The target is a universal stress protein from Desulfosarcinaceae.

Target sequence: MKKIKKILAACDLSAYTGDVLDTAIGLADSLDAGLLVINVINQRDMDSMQKALEKIAFGYENVPISLAQHRADMESERLQSLREAIARAGGADRECDYLIKIGDPFQVIVEVIDQEQADLVVIGTKGRSNLSDVLQGSIAERLFRRCPVPLLSVRISGRGGHSTD

Starting binder sequence: MKKYTEKELKERLIEAILELVKDKLKEIAEESGDSSKSEEYIDEYFGNSNGEEVLKEIANNKFFRRMLKFLEKVAEILLEKVEKEEK

Here is the predicted structure of the unmutated complex.
């Protein structure tokens, strides 16, 4: 049996992130394993924002609007949110790495598994009870079928979840 | 150099917001396994759902909130340019 030396936790920064991080941190501590936490900004969302900008600014020259700065601000905000979520889960004192990536969530997770030599992936799963849960569930289903390492799915209740940005 | 009227800019903003919502609902329909029905899905969802629940879900959606914040910044910048050019 392979020893688990590095755990990858993929978080969507929803109300469910706490449960995922609680599990991932607890496992990392119990196994004396490293922990890497990622959040993926969906490339489709970035593409949609680009199209909106182009529609609004069509025909206007020298629009001083930087999509690159908007990306940087979003990355910074998500990084801060991730740090806060890790601290709430009791991980403030442990060394863990965290990353914000942009791309297709499934592909990014698979790429990071290889690049970081992750031995286990922890994600949240939920029934399809609202719009955001459908997209999260789709990522979990694709990983269930195709994840190249062991996958731990944290089942998250749909009842009364409290979301923070 | 091209000019916008305030009315034209507001119309473009509304259209951009509607396209972003449509794109997001299309993605959700695709992940639900029936992308060919994205427009029917949108009409059925809004027509059959409690309007208050729909508004709450949209208002709390992270993608939608970040989208509106970005577009508000864009609108402010463009409206300032329109006001300067009308002088």

All structures and binding effects described here are computed, and none has been measured.

## Variant 1: positions 4, 27 and 63

With p.Tyr4Pro + p.Glu27His + p.Phe63Tyr, predicted affinity increases over the starting binder. Binder Glu27, in helix 1, hydrogen-bonds to target Asn42 but lies near the like-charged Asp45. Histidine gives up that bond and removes the repulsion while still resting against target Arg44 and Leu135. In helix 4, Phe63 contacts target Asp45, whereas Tyr63 meets Leu13, Glu77 and Arg78. In the binder's N-terminal loop, Pro4 keeps tyrosine's contact with target Tyr60 but loses its hydrogen bond to the Phe58 backbone.

Charge relief and new packing may both contribute. This variant becomes the parent sequence, on which further substitutions are made.

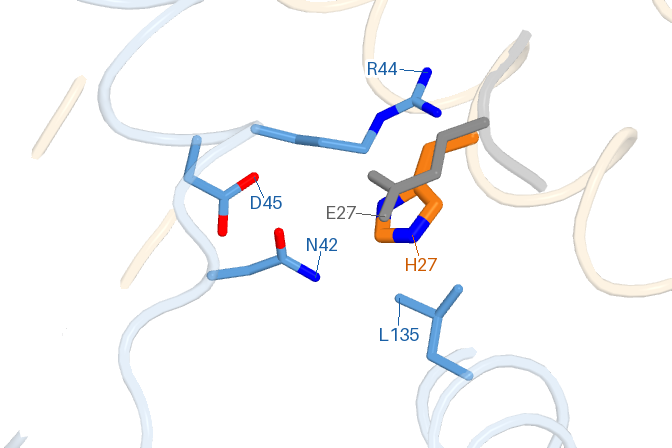
The site of p.Glu27His, with the old side chain in gray, the new one in orange, and target Asn42, Arg44, Asp45 and Leu135 in blue. Throughout, dashed lines are the polar contacts of just the one model drawn; the text counts only contacts that most of the models share.

## Variant 2: positions 16, 32 and 77

The combination p.Ala16Asp + p.Ser32Met + p.Ile77Ser is computed to be strongly unfavorable. In the parent sequence, Ala16 of helix 1 sits against target Ala52 and Ile56, Ile77 of helix 4 covers target Pro64 and Ile65, and Ser32 only grazes target Val134. The variant cannot be placed reliably on the target, so its contacts are unknown. Plausibly, it puts a charge against one nonpolar patch and withdraws a hydrophobic side chain from another. The parent sequence stands.

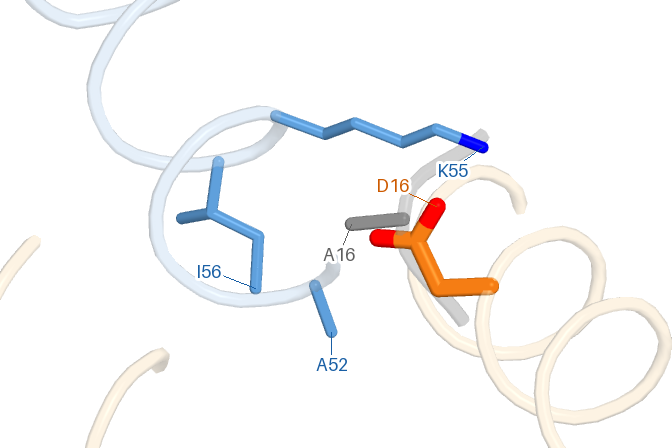
Binder p.Ala16Asp beside target Ala52, Lys55 and Ile56.

## Variant 3: positions 20 and 78

A binder carrying p.Leu20Tyr + p.Leu78Tyr is predicted to bind much worse and is set aside. Leu20, in helix 1, lies across target Ser48, Met49 and Ala52. Tyrosine retains only Ser48 of these and adds a hydrogen bond to Asp45. In helix 4, Tyr78 keeps leucine's contacts with target Ile56 and Ala57 but exchanges Tyr60 for Val63. The longer, polar-tipped ring may fit poorly at either site, and the added hydrogen bond does not appear to compensate.

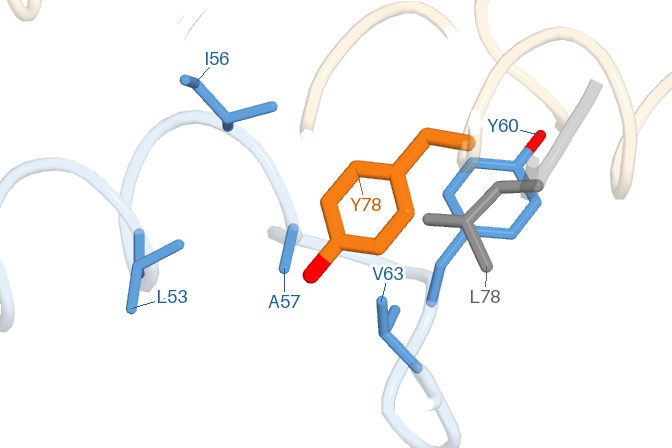
Binder p.Leu78Tyr among target Leu53, Ile56, Ala57, Tyr60 and Val63.

## Variant 4: positions 9 and 19

Predicted binding is greatly reduced by p.Leu9Arg + p.Glu19Gln, and neither substitution is kept. Both positions lie in helix 1, where Leu9 brushes target Ile56 and Glu19 brushes target Lys55. No dependable model of the complex emerges, and these marginal contacts do not explain so large a loss. A more positive helix facing target Lys55, or disturbed packing within the binder, could be responsible.

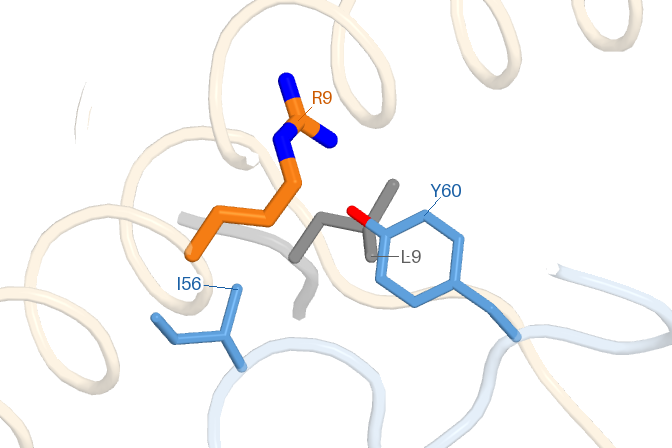
Binder p.Leu9Arg with target Ile56 and Tyr60.

## Variant 5: positions 4 and 77

For p.Pro4Gln + p.Ile77Trp, predicted affinity decreases. Binder Pro4 rests on target Tyr60, while glutamine finds no lasting partner. Trp77 still meets target Pro64 but contacts Val63 in place of Ile65. The lost loop contact, an awkward fit of the bulky indole, or both may account for the result. The parent sequence is retained.

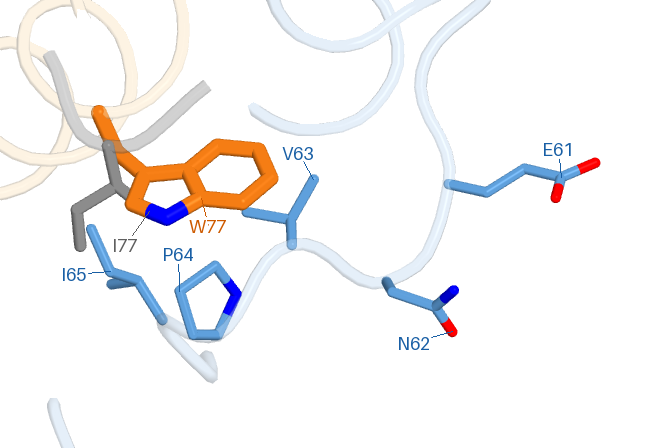
Binder p.Ile77Trp along the target loop from Glu61 to Ile65.

## Variant 6: positions 31 and 67

The pair p.Glu31Asp + p.Met67Ser is computed to be favorable and enters the parent sequence. Glu31, in helix 1, contacts target Leu135 and hydrogen-bonds to Ser138. Aspartate, one methylene shorter, instead forms a salt bridge with target Arg44. In helix 4, Met67 lies against target Asp45 and Met49, whereas serine only skims Met49 and His70.

The binder also sheds contacts with target Leu131, Val134 and Leu135. A well-placed ion pair may outweigh this packing, although the smaller residue at binder position 67 could also relieve crowding.

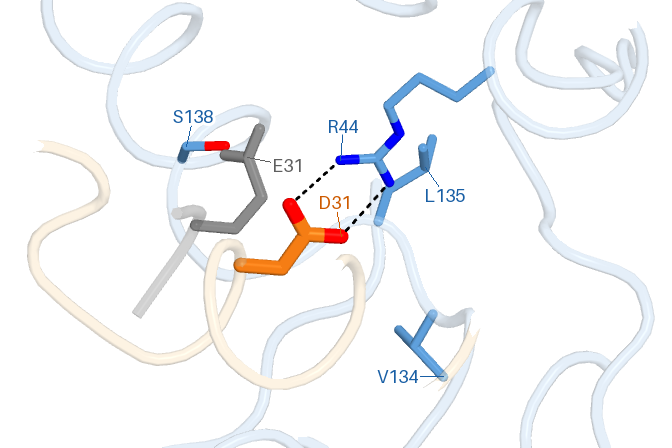
Binder p.Glu31Asp with target Arg44, Val134, Leu135 and Ser138.

## Variant 7: positions 23, 31 and 57

Introducing p.Asp23Leu + p.Asp31Trp + p.Glu57Met sharply decreases predicted affinity, so the parent sequence stays. In helix 1, Leu23 remains against target Ser48 but cannot reproduce aspartate's hydrogen bond to it. Trp31 trades the salt bridge with target Arg44 for contact with Ser138. In helix 3, Glu57 scarcely reaches target Lys126, while methionine settles on Leu131 and Ser132. The added hydrophobic surface seems a poor exchange for the polar interactions lost.

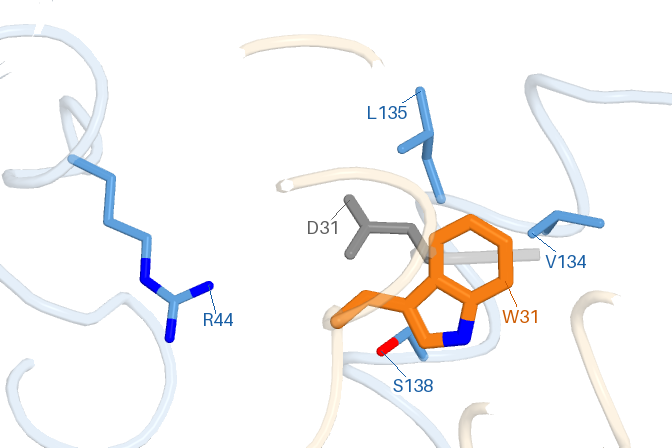
Binder p.Asp31Trp with target Arg44, Val134, Leu135 and Ser138.

## Variant 8: positions 24, 70 and 81

The variant p.Lys24Val + p.Phe70Leu + p.Lys81Phe is predicted to bind far worse and is not adopted. In helix 1, valine loses the faint contact of Lys24 with target Asp45. In helix 4, Leu70 keeps phenylalanine's contacts with target Met49 and His70 but reaches Leu53 instead of Ile65. Binder Lys81 donates a hydrogen bond to the backbone of target Asn62, whereas Phe81 leans on Tyr60. Each substitution removes a potentially useful interaction, and their costs cannot be separated.

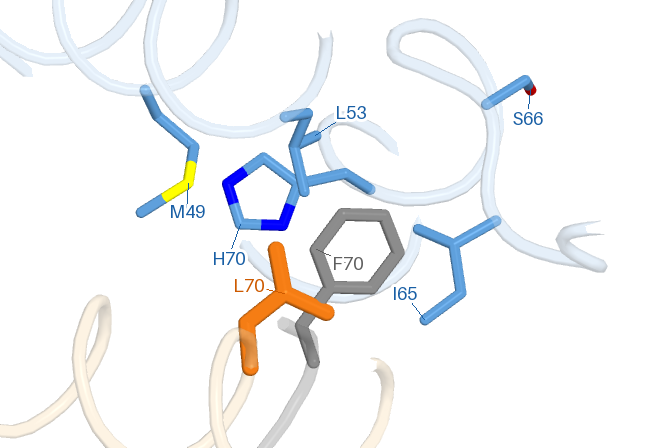
Binder p.Phe70Leu among target Met49, Leu53, Ile65, Ser66 and His70.

## Variant 9: positions 57 and 61

With p.Glu57Asp + p.Asn61Asp, predicted binding is essentially unchanged. Shortening binder residue 57 removes its glancing contact with target Lys126, and binder loop residue 61 has no persistent target partner as either amide or acid. Both positions appear peripheral enough to tolerate these modest changes, which are not carried forward.

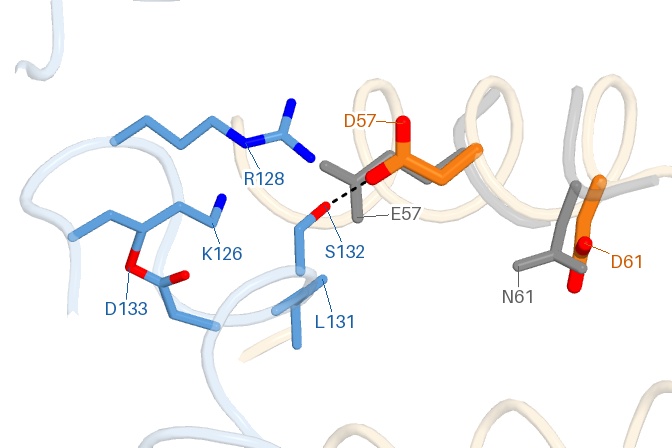
Binder p.Glu57Asp + p.Asn61Asp with target Lys126, Arg128, Leu131, Ser132 and Asp133.

## Variant 10: positions 16, 71 and 75

The set p.Ala16Lys + p.Leu71Val + p.Ala75Val is computed to be highly unfavorable and is discarded. In the parent sequence, all three residues converge on target Ile56: Ala16 from helix 1, and Leu71 and, more lightly, Ala75 from helix 4. Ala16 also contacts target Ala52, and Leu71 meets both Met49 and Ala52. The variant has no trustworthy bound arrangement. A long, charged lysine probably suits this nonpolar cluster poorly, and β-branched valines may disturb both the packing and the helix.

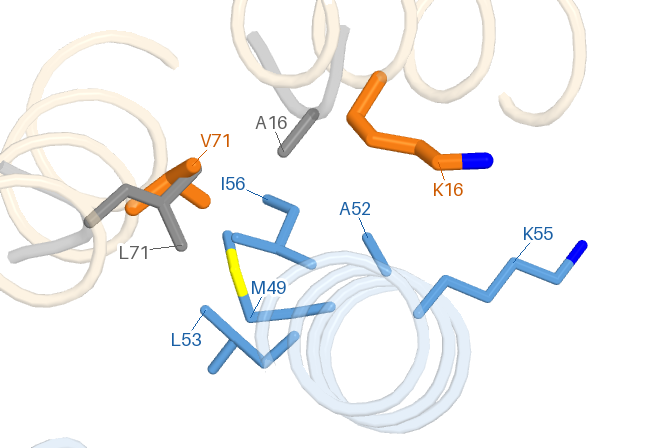
Binder p.Ala16Lys + p.Leu71Val with target Met49, Ala52, Leu53, Lys55 and Ile56.

## Variant 11: positions 16 and 78

After p.Ala16Trp + p.Leu78Thr, predicted affinity decreases steeply. Unlike alanine, Trp16 misses target Ile56, lying on Met49 and Ala52 and hydrogen-bonding to Ser48. Thr78 keeps target Tyr60 but replaces leucine's packing against Ile56 and Ala57 with a hydrogen bond to the Ile56 backbone.

The binder shifts on the target, and its Arg12 exchanges hydrogen bonds to the backbone of target Ile56 and Phe58 for one to that of Lys55. Bulk at position 16, even without charge, may prevent the original close approach, though Thr78 could share the blame. The parent sequence remains.

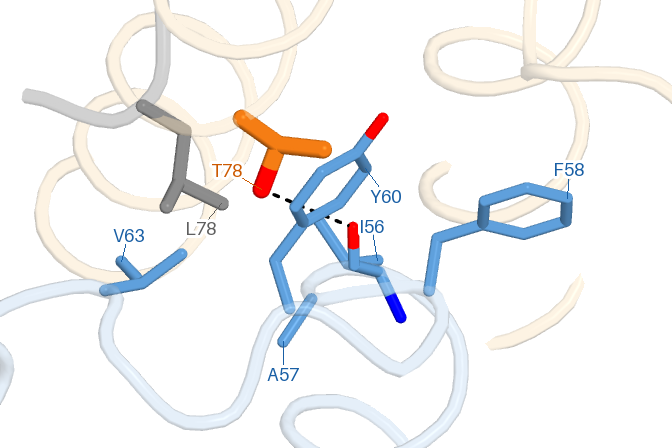
Binder p.Leu78Thr with target Ile56, Ala57, Phe58, Tyr60 and Val63.

## Variant 12: positions 31, 62 and 70

Combining p.Asp31Leu + p.Lys62Gly + p.Phe70Trp reduces predicted binding, and the variant is dropped. Leu31 contacts target Ser138 and Arg142 but forfeits the salt bridge with Arg44. Gly62 loses lysine's slight contact with target Ser81 and may loosen helix 4. Trp70 adds target Leu53 and Leu67 to phenylalanine's partners, while elsewhere binder Asp23 loses its hydrogen bond to target Ser48. Broader packing again seems not to make up for lost polar interactions.

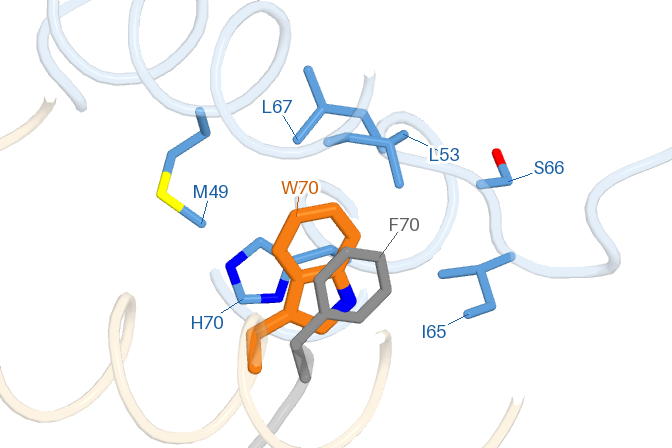
Binder p.Phe70Trp among target Met49, Leu53, Ile65, Leu67 and His70.

## Variant 13: positions 35, 81 and 82

With p.Ser35Lys + p.Lys81Arg + p.Val82Asn, the binder is predicted to bind better, and all three substitutions join the parent sequence. Where Lys81 hydrogen-bonds to the backbone of target Asn62, arginine's broader guanidinium group engages the backbone of both Glu61 and Asn62. Next to it in helix 4, Asn82 preserves valine's contact with target Tyr60 and adds a hydrogen bond to it. Binder loop residue 35 has no stable target contact before or after. The new hydrogen bonds are the likeliest explanation, although no substitution is tested alone.

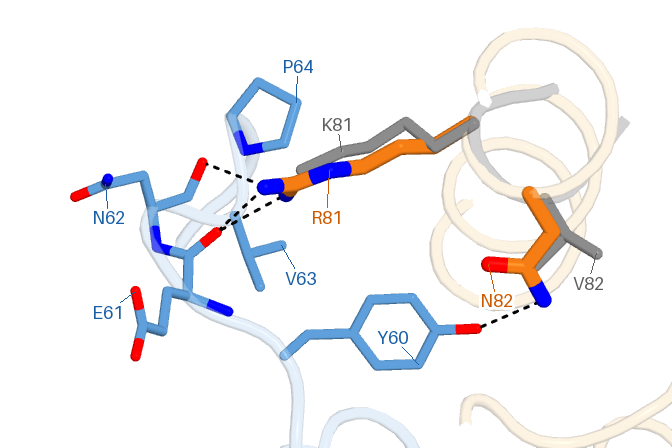
Binder p.Lys81Arg + p.Val82Asn beside the target loop from Tyr60 to Pro64.

## Variant 14: positions 39, 44 and 73

The substitutions p.Glu39Asp + p.Glu44Ala + p.Lys73Arg leave predicted affinity about the same and are not retained. Binder positions 39 and 44, in helix 2, make no sustained contact with the target in either form. Residue 73, in helix 4, only grazes target Ile65 as lysine or arginine. Here arginine finds no hydrogen-bond partner on the target, which may be why it offers no evident advantage.

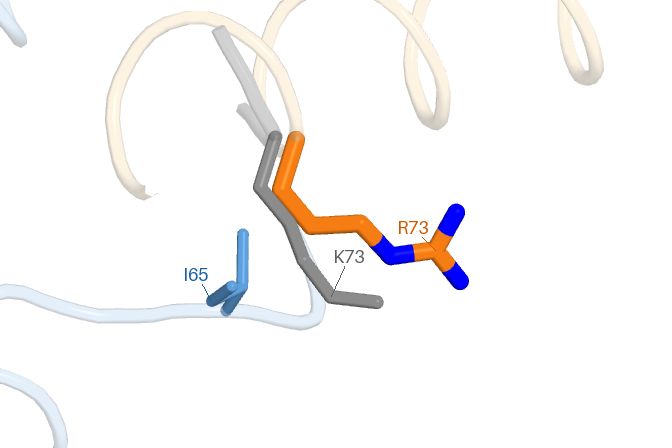
Binder p.Lys73Arg with target Ile65.

## Variant 15: positions 12 and 57

The pair p.Arg12Lys + p.Glu57Val is computed to be unfavorable, leaving the parent sequence in place. Arg12, in helix 1, lies against target Ile56 and Phe58 and hydrogen-bonds to the backbone of each. Lysine keeps only the bond to Phe58. Val57 gains contact with target Leu131 and Ser132, where glutamate has no steady partner. The result suggests that arginine's shape and multiple donors matter beyond its charge, though a cost from valine cannot be excluded.

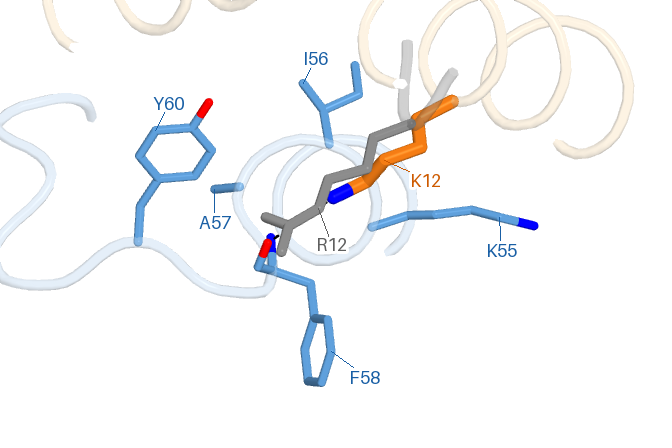
Binder p.Arg12Lys with target Lys55, Ile56, Ala57, Phe58 and Tyr60.

## The resulting binder

The best design is variant 13, which also carries the substitutions of variants 1 and 6. It is predicted to bind far better than the starting binder, and its interface is modelled with confidence.

Final binder sequence: MKKPTEKELKERLIEAILELVKDKLKHIAEDSGDKSKSEEYIDEYFGNSNGEEVLKEIANNKYFRRSLKFLEKVAEILLERNEKEEK

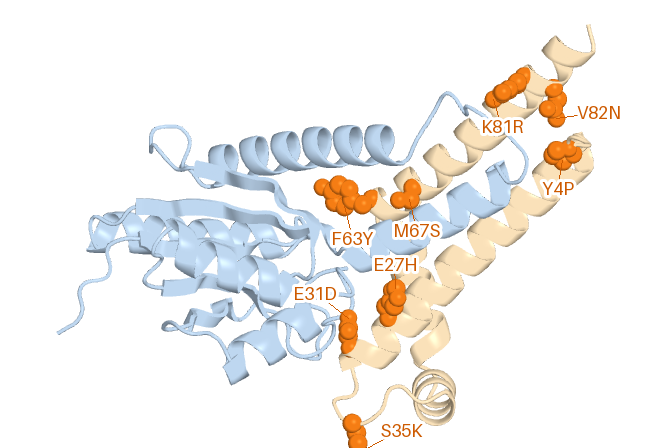
The whole final complex, with the target in pale blue, the binder in pale orange, and side chains that differ from the start as orange spheres.

Because every variant combines substitutions, the preferences of single positions are inferences. The predictions favor a nonpolar core, formed by binder helices 1 and 4, over target Met49, Ala52, Leu53, Ile56 and the loop from Tyr60 to Ile65. On the binder, this means a small residue at 16, leucines at 20, 71 and 78, phenylalanine at 70, and aliphatic residues at 74 and 77.

Around that core, they favor precisely matched polar groups. Binder Arg12 and Arg81 bond to the target backbone, Asn82 to target Tyr60, and Asp23 to target Ser48 and Lys51. Binder Asp31, Lys24 and Arg66 pair with target Arg44, Asp45 and Glu77, respectively, with binder His27 and Tyr63 packing alongside.

The predictions argue against charge or bulk at binder position 16, arginine at 9, an acid facing target Asp45, and resizing the core residues at 20, 70, 71, 77 and 78. They also disfavor trading the surrounding hydrogen bonds and salt bridges for hydrophobic contact, and show no evident gain from extra packing on the target segment from Leu131 to Ser138.